Nanobody design against cobyric acid synthase

The target is the cobBQ-type glutamine amidotransferase domain of cobyric acid synthase from Novosphingobium aromaticivorans. The site is a largely hydrophobic surface of strands and loops, with charged residues around it.

Target sequence: RKLIACPILPRISNFDDLDPLKLEHGVDLHMVPPGQPIPAEAALIILPGSKSTIADLAALRAEGWDIDIFAHHRRGGLILGLCGGYQMLGKSIADPDGFEGSASAASGLGLLDVETTLHAHKALRPVSGLAMGAPFQGYEMHMGQTNGPDTEQPFAVFADGRRDGAINAGGTVFGSYVHGLLADAEL

Starting nanobody: QVQLVESGGGMVQPGGSLRLSCAASGFTFSSSAMAWVRRAPGKGPEWVSTITSSGSTTYYADSVKGRFTISRDNAKNTLYLQMNSLKPEDTALYYCARANFLLNLLLMRGMAYWGQGTQVTVSS

Folding the sequences together gives this model.
Amino acid sequence: RKLIACPILPRISNFDDLDPLKLEHGVDLHMVPPGQPIPAEAALIILPGSKSTIADLAALRAEGWDIDIFAHHRRGGLILGLCGGYQMLGKSIADPDGFEGSASAASGLGLLDVETTLHAHKALRPVSGLAMGAPFQGYEMHMGQTNGPDTEQPFAVFADGRRDGAINAGGTVFGSYVHGLLADAEL
Amino acid sequence: QVQLVESGGGMVQPGGSLRLSCAASGFTFSSSAMAWVRRAPGKGPEWVSTITSSGSTTYYADSVKGRFTISRDNAKNTLYLQMNSLKPEDTALYYCARANFLLNLLLMRGMAYWGQGTQVTVSS
């Protein structure tokens, strides 16, 4: 069985996106509570969405989870960031207009060559397409604009031709704004 | 237990055609999106094509668009790949797979759910 680890961020959002993993045969999902390290034996670390990305990135660092994530990456482990988790994986996150509180900025984890500027929420938009060779049906909600060289290797291509997300040069770190990706039975 | 058995490979000259088949058992084929993946000598796996469970939507890698056609027969639990205008760079071991995002993500590091594949060799 493959272990998937997801750290429980204080302001985790879209928690239900991971529920399909609890039903998947051959996979164990471990939601990592504060005070515990991310297990070294995890095959995949999922960084979830967050209602306050910059604040939760600081909380992630305070837990020492950044150290665990870097060790995982150094071993060639897989990392997937969803929404706020995608933003955390980049080089920087800026909130100049204070959408998550007061105006602020933070250095990201630097595992994807992208930079994010936070924006006001846009409406949910249903999307379908292909990710990792598998069709999906889900939705997108952008809380920011993410740009950079790793977006030239998109994680998802939508049916309408638009591209989403990023893959690092080594092919082990992935980011996406698509919600419901894990829930599609056709995936 | 899931079984995927590929067939239809062989040796052809450039410009030739082959039709690959994949017989599936051990799961509900009609509810699964399916894919073809290939592994050229000395290279990692390369996604070729994907078809939705109903067959209504198909996707292709840029390298094969216009030359390859994926199809399925849900009554026979069989997946097909029609390969036309074959080139030497199409030489590879071809595998069918369930097009499952999580399995594809986790299995990019291994081939635990892949069959034996069928060899396609394009040479003069």

Numbering is sequential along each chain, with no antibody scheme applied. At the start, the binder's CDR3 covers target residues including Ile4, Val27, Leu78, Met132, Phe155 and Phe174, while its other loops and framework meet Leu130, Gly133, Pro135 and Glu186. All structures and effects on binding here are computational predictions, not measurements. Each design is built on and compared with the current lead, initially the starting nanobody.

1. The first design is p.Ala33Ser + p.Asn104Leu. Ala33 in CDR1 rests against target Pro135 and Glu186, and Asn104 in CDR3 hydrogen-bonds to the backbone of target Met132. The pair is predicted to be strongly advantageous and becomes the current lead. Ser33 keeps Pro135 and makes a backbone hydrogen bond to Glu186, while Leu104 lies over target Gly133 and Ala134. Covering these small residues with a nonpolar side chain may outweigh the lost bond, though neither mutation can be credited alone.

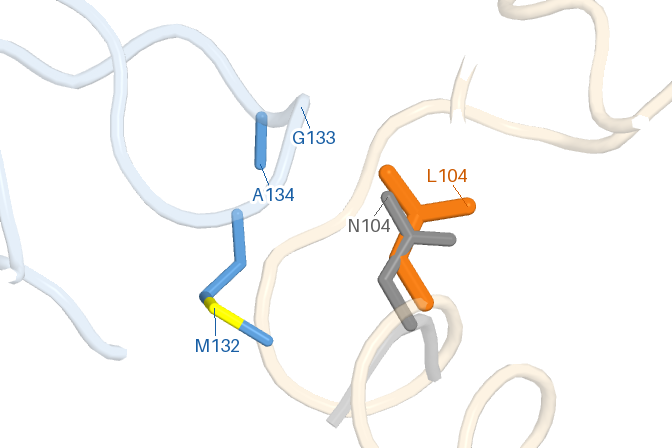
The p.Asn104Leu mutation beside target Met132, Gly133 and Ala134, with the old side chain gray, the new one orange and the target's residues blue. Throughout, dashed lines are the polar contacts of just the one model drawn; some don't hold up in repeat predictions, and the text doesn't count them.

2. In p.Ser33Ala + p.Ala112Asp, the serine that meets target Pro135 and Glu186 reverts, and a CDR3 alanine with no consistent partner becomes acidic. The combination is predicted to be damaging and is dropped. Ala33 touches both target residues but lacks the hydrogen bond, and Asp112 forms a salt bridge with target Lys2. That ion pair may not repay the cost of stripping water from its charges.

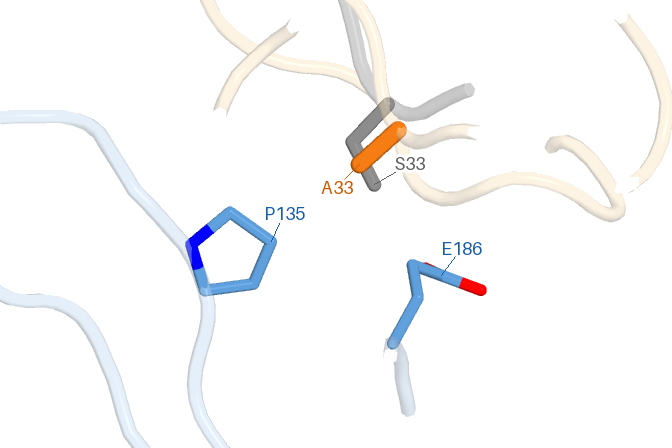
The p.Ser33Ala mutation with target Pro135 and Glu186.

3. Next comes p.Phe101Ile + p.Leu104Asn in CDR3, where Phe101 contacts target Met132, Phe155 and Leu182, and Leu104 covers target Gly133 and Ala134. This is predicted to be severely damaging, so the current lead stands. Ile101 keeps Met132 but otherwise shifts to target Ala131, Phe136 and Leu181, and Asn104 recovers its hydrogen bond. A preference for leucine at 104 would fit design 1, although Ile101 may share the blame.

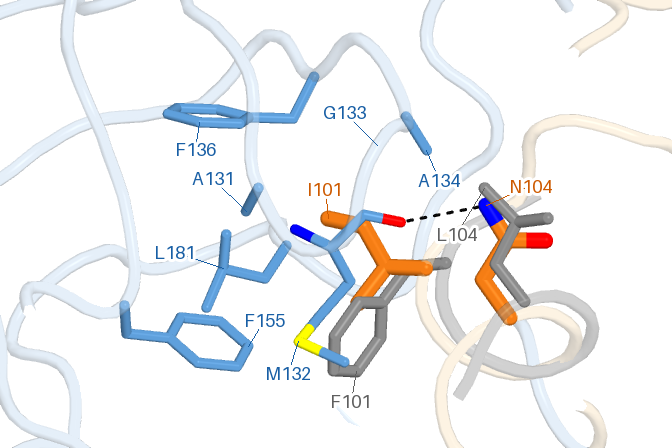
The p.Phe101Ile + p.Leu104Asn pair among target Ala131 to Ala134, Phe136, Phe155 and Leu181.

4. With p.Ser32Tyr, a ring replaces a CDR1 serine that only grazes target Glu186. The mutation is predicted to be tolerated, with essentially no change, and is not kept. Tyr32 leans on target Asp184, and binder Gln1 gains a hydrogen bond to target His25. These contacts with polar residues apparently add little.

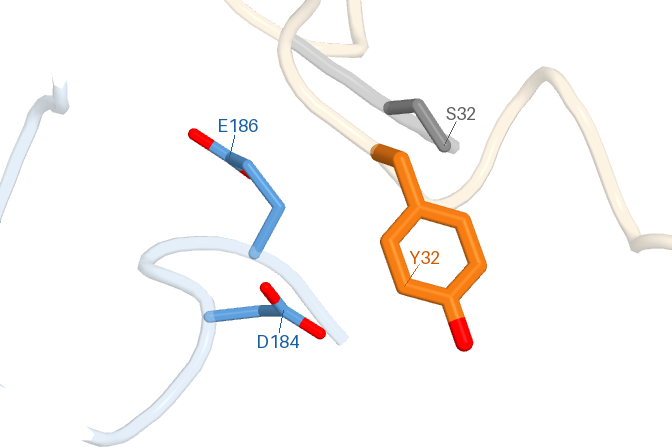
The p.Ser32Tyr mutation near target Asp184 and Glu186.

5. The mutation p.Ser33Glu lengthens and charges the residue that meets target Pro135 and Glu186. It is predicted to be damaging, and serine stays. The nanobody adopts a different pose, with Glu33 just brushing target Gln137. Extra bulk, or repulsion from Glu186, could disfavor the earlier arrangement.

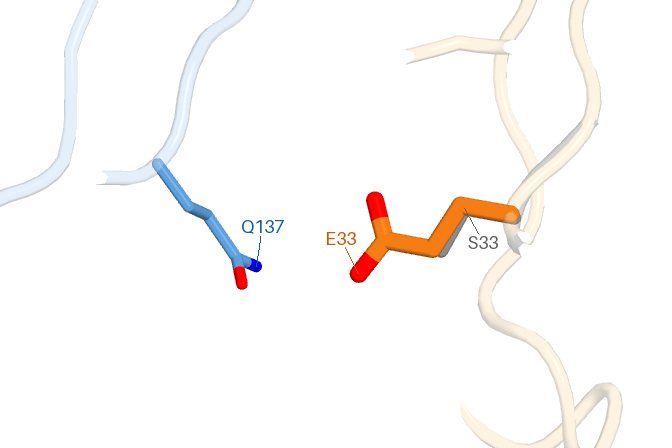
The p.Ser33Glu mutation near target Gln137, with the old binder laid onto the new pose.

6. In CDR3, p.Met108Leu replaces a methionine that has no settled contact with the target. Leucine is predicted to be advantageous, making this the current lead. Leu108 sits against target Met132, while binder Phe101 adds target Ala131 and Leu181, and binder Leu105 reaches target Leu44. The less flexible, branched side chain may help seat the loop on this hydrophobic surface.

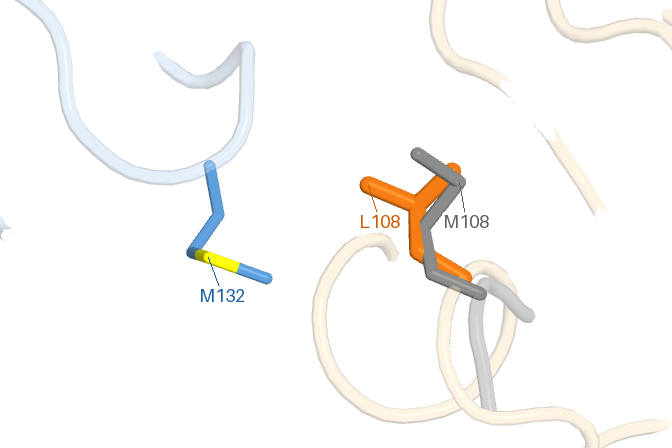
The p.Met108Leu mutation beside target Met132.

7. Two small residues grow in p.Ser33Met + p.Ala99Ile. Ser33 contacts target Pro135, and Ala99 in CDR3 skims target Gly133, Ala134 and Pro135. The design is predicted to be severely damaging and is set aside. The nanobody cannot be placed reliably, so there are no new contacts to interpret. Crowding near Pro135 is a plausible cause.

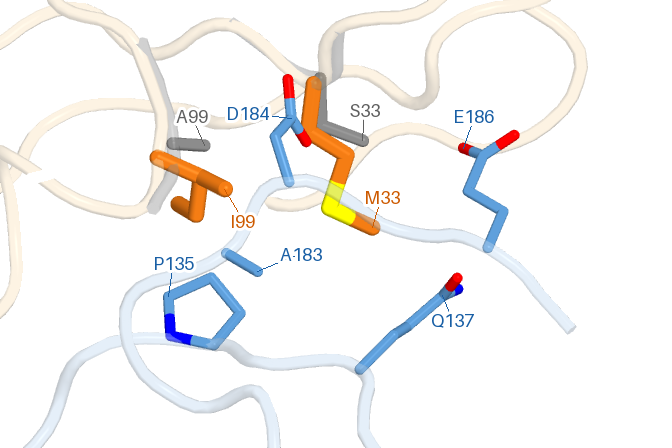
The p.Ser33Met + p.Ala99Ile pair with target Pro135, Gln137, Ala183, Asp184 and Glu186, the old binder superposed on the new pose.

8. At the end of CDR3, p.Met111Leu + p.Ala112Asp changes two neighbors. Met111 touches target Leu78 and bonds through its backbone to target Lys2, which Ala112 scarcely reaches. Together they are predicted to be damaging, and neither is kept. Leu111 preserves both interactions, while Asp112 makes no salt bridge this time, and binder Phe101 loses target Leu80. An unpaired charge may be costly, but the local contacts explain little.

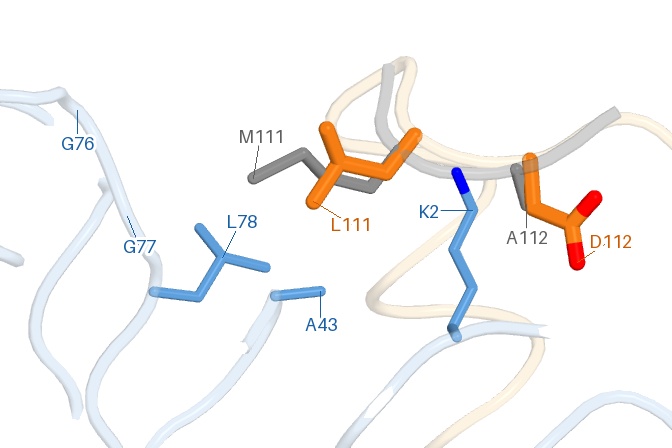
The p.Met111Leu + p.Ala112Asp pair with target Lys2, Ala43, Gly76, Gly77 and Leu78.

9. With p.Ala112Trp, a large aromatic replaces that same alanine at the fringe of target Lys2. The mutation is predicted to be advantageous and joins the current lead. Trp112 spreads across target Lys2, Gly26 and Val27. Binder Tyr113 now contacts Lys2 and hydrogen-bonds to the backbone of target Arg1, and binder Leu103 meets target Glu24. The gain could come from the indole itself or from how the neighboring residues settle.

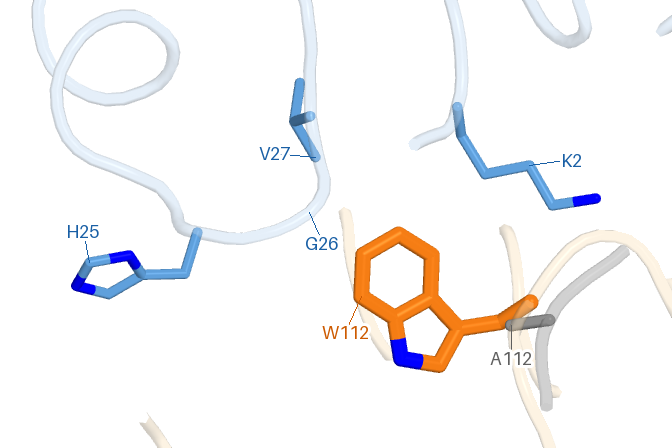
The p.Ala112Trp mutation with target Lys2, His25, Gly26 and Val27.

10. The pair p.Met111Leu + p.Trp112Ala alters the methionine at target Lys2 and Leu78 and removes the ring over target Lys2, Gly26 and Val27. This is predicted to be damaging, leaving the current lead in place. Leu111 again reproduces methionine's contacts, but Ala112 finds no stable partner. Given design 9, the return to alanine probably accounts for much of the loss.

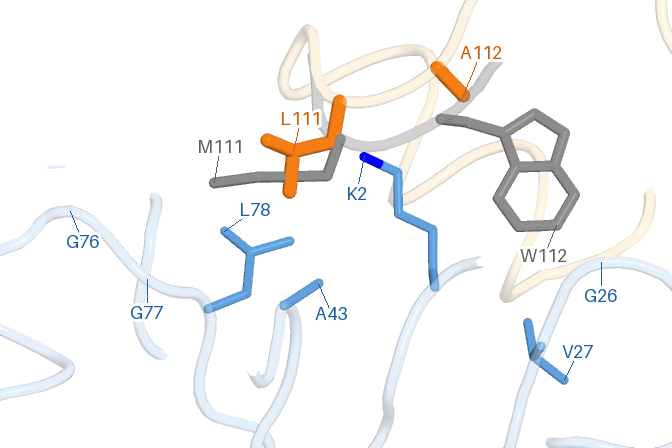
The p.Met111Leu + p.Trp112Ala pair with target residues including Lys2, Gly26, Val27 and Leu78.

11. In p.Ser33Ala + p.Trp112Asp, the residues replaced are the serine against target Pro135 and the tryptophan across target Lys2, Gly26 and Val27. The result is predicted to be damaging and goes no further. Ala33 retains Pro135, but Asp112 touches only Lys2, and binder Tyr113 loses its bond to target Arg1 and its contact with Lys2. Aspartate seems a poor fit despite the nearby lysine, though it has always come with another mutation.

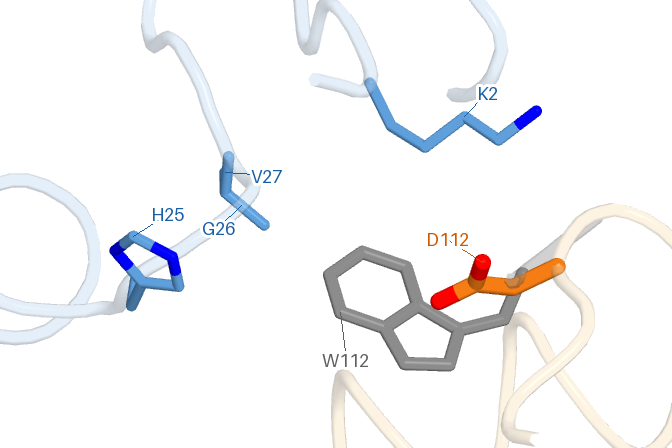
The p.Trp112Asp mutation with target Lys2, His25, Gly26 and Val27.

12. The next design is p.Ala99His + p.Phe101Val. Ala99 lightly meets target Gly133 to Pro135, and Phe101 nestles among target Ala131, Met132, Phe155, Leu181 and Leu182. The pair is predicted to be severely damaging and is discarded. His99 contacts target Pro135 and Leu187, bonding to the proline's backbone, while Val101 meets target Phe136 and Leu181 and makes a backbone hydrogen bond to target Asp184. Binder Ser33, Trp47 and Thr50 each lose an interaction, suggesting that histidine's bulk may displace this face of the nanobody.

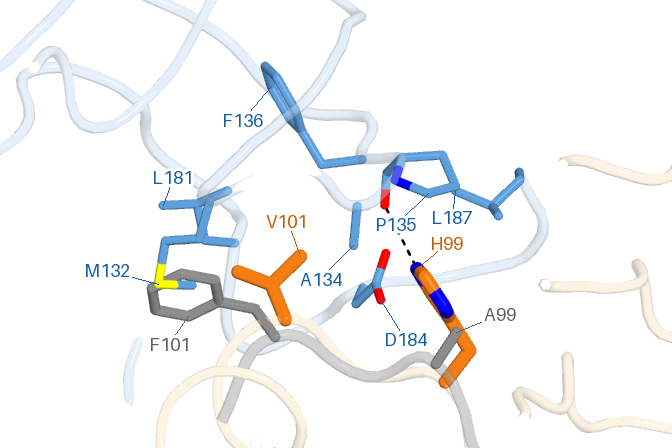
The p.Ala99His + p.Phe101Val pair among target Met132, Ala134, Pro135, Phe136, Leu181, Asp184 and Leu187.

13. The mutation p.Trp112Gly removes the whole side chain lying on target Lys2, Gly26 and Val27. It is predicted to be tolerated, with no appreciable change, and the current lead keeps tryptophan. Gly112 has no lasting contact and binder Tyr113 loses interactions, but target Glu186 gains a main-chain hydrogen bond with binder Ser31 and a salt bridge with binder Arg98. The indole is therefore dispensable, perhaps because glycine permits a compensating adjustment that alanine does not.

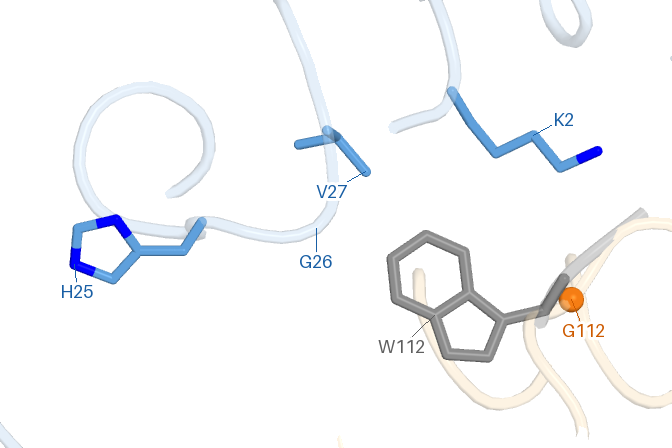
The p.Trp112Gly mutation with target Lys2, His25, Gly26 and Val27.

14. On its own, p.Ala99Ile enlarges the alanine that skims target Gly133, Ala134 and Pro135. Isoleucine is predicted to be severely damaging, so alanine remains. Ile99 presses on Ala134, while binder Ser33 loses Pro135, binder Trp47 loses target Leu130, and binder Asn100 loses its hydrogen bond to target Asp184. New contacts elsewhere do not compensate. The branched side chain probably acts as a wedge, and a lack of room here would also fit designs 7 and 12.

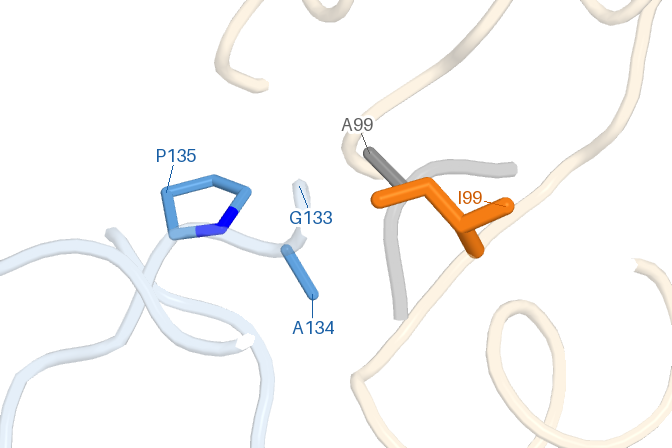
The p.Ala99Ile mutation beside target Gly133, Ala134 and Pro135.

15. In p.Ser31His + p.Phe101Val, a CDR1 serine that grazes target Glu186 changes along with the ring among target Ala131, Met132, Phe155, Leu181 and Leu182. The pair is predicted to be slightly advantageous and becomes the current lead. His31 still hardly reaches Glu186. Val101 fits against target Ala131, Ala134, Phe155 and Leu181, while binder Leu104 gains Met132 and binder Leu105 gains Phe155. Either mutation could supply the small gain, but valine is evidently acceptable, which points toward His99 as the problem in design 12.

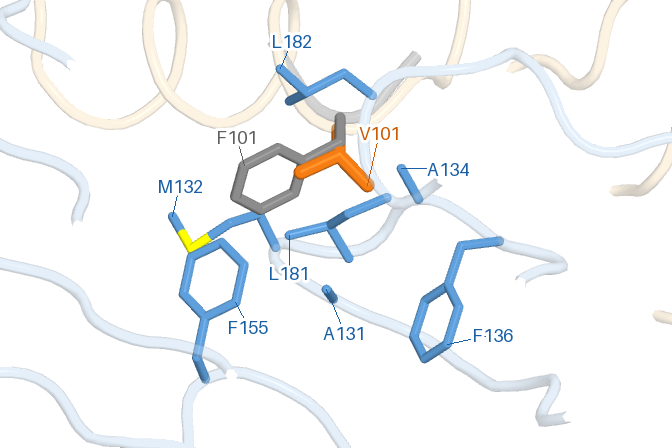
The p.Phe101Val mutation among target Ala131, Met132, Ala134, Phe136, Phe155, Leu181 and Leu182.

16. Two side chains shorten in p.Tyr59Leu + p.Arg109Thr. Tyr59 in CDR2 rests on target Leu130, and Arg109 in CDR3 runs along target Leu78 and Phe174 and hydrogen-bonds to the backbone of target Gly171. The design is predicted to be slightly damaging and is not adopted. Leu59 keeps Leu130, but Thr109 retains only Leu78. Threonine probably lacks the necessary reach, although the change at 59 may contribute.

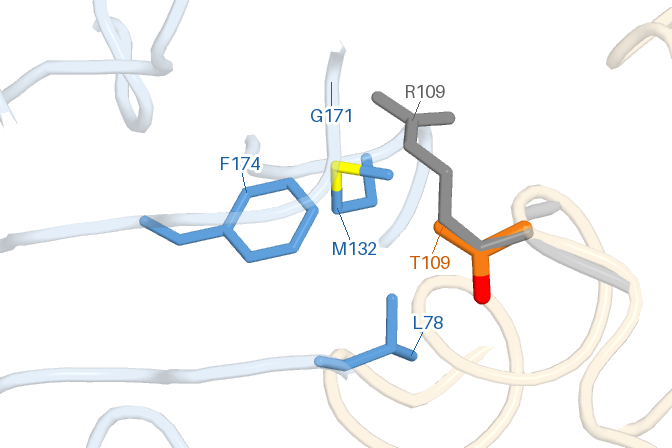
The p.Arg109Thr mutation with target Leu78, Met132, Gly171 and Phe174.

17. The pair p.Tyr59Lys + p.Leu108Val replaces the tyrosine on target Leu130 and the leucine on target Met132. It is predicted to be severely damaging, and the current lead holds. Lys59 touches target Leu130 and Leu187, and Val108 leaves Met132 for target Leu78 and Phe174. Binder Ser33 and Thr50 both lose target Pro135. The interface seems to shift, whether from placing a charge beside leucines, shortening residue 108, or both.

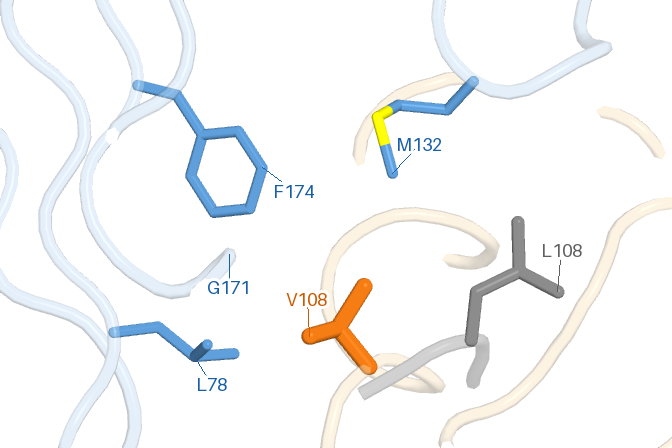
The p.Leu108Val mutation with target Leu78, Met132, Gly171 and Phe174.

The best overall is design 15, which carries p.Ser31His + p.Ala33Ser + p.Phe101Val + p.Asn104Leu + p.Met108Leu + p.Ala112Trp. This set is predicted to be strongly advantageous relative to the start, and its interface is modelled with confidence.

Final nanobody: QVQLVESGGGMVQPGGSLRLSCAASGFTFSHSSMAWVRRAPGKGPEWVSTITSSGSTTYYADSVKGRFTISRDNAKNTLYLQMNSLKPEDTALYYCARANVLLLLLLLRGMWYWGQGTQVTVSS

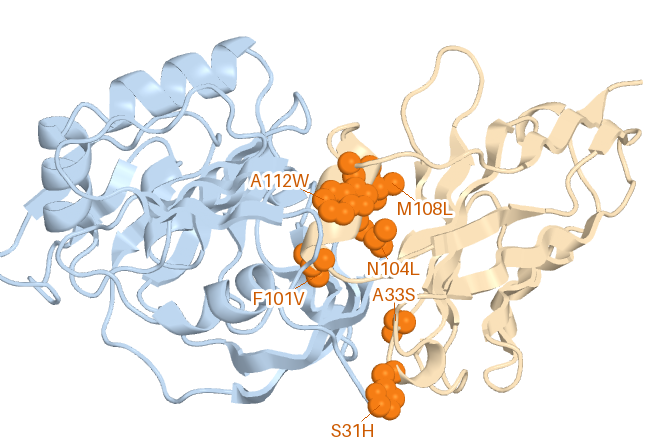
The whole final complex, with the target pale blue, the binder pale orange and the side chains that differ from the start as orange spheres.

The predictions favor a binder with a mainly aliphatic CDR3 core. Binder Val101 and Leu105 share target Phe155, binder Leu102 covers target Ile4, Leu21 and Val27, and binder Leu104 and Leu108 meet at target Met132. Of these, only Leu108 has its benefit shown by a single mutation. On one flank, binder Trp47, Thr50 and Tyr59 hold the target stretch from Leu130 to Pro135.

Around that core, the favored design answers the target's acidic Glu24, Asp184 and Glu186 with binder Arg98, Asn100 and Ser53, and uses the length of binder Arg109 to reach target Gly171. At binder position 112, tryptophan is preferred to alanine, although glycine does about as well as tryptophan.

The clearest thing to avoid is bulk at binder position 99, where the predictions favor alanine. They also favor a small residue such as serine at 33, and disfavor glutamate there. Binder Asp112, Lys59, Asn104 and Val108 deserve caution, though the evidence against each comes only from paired mutations.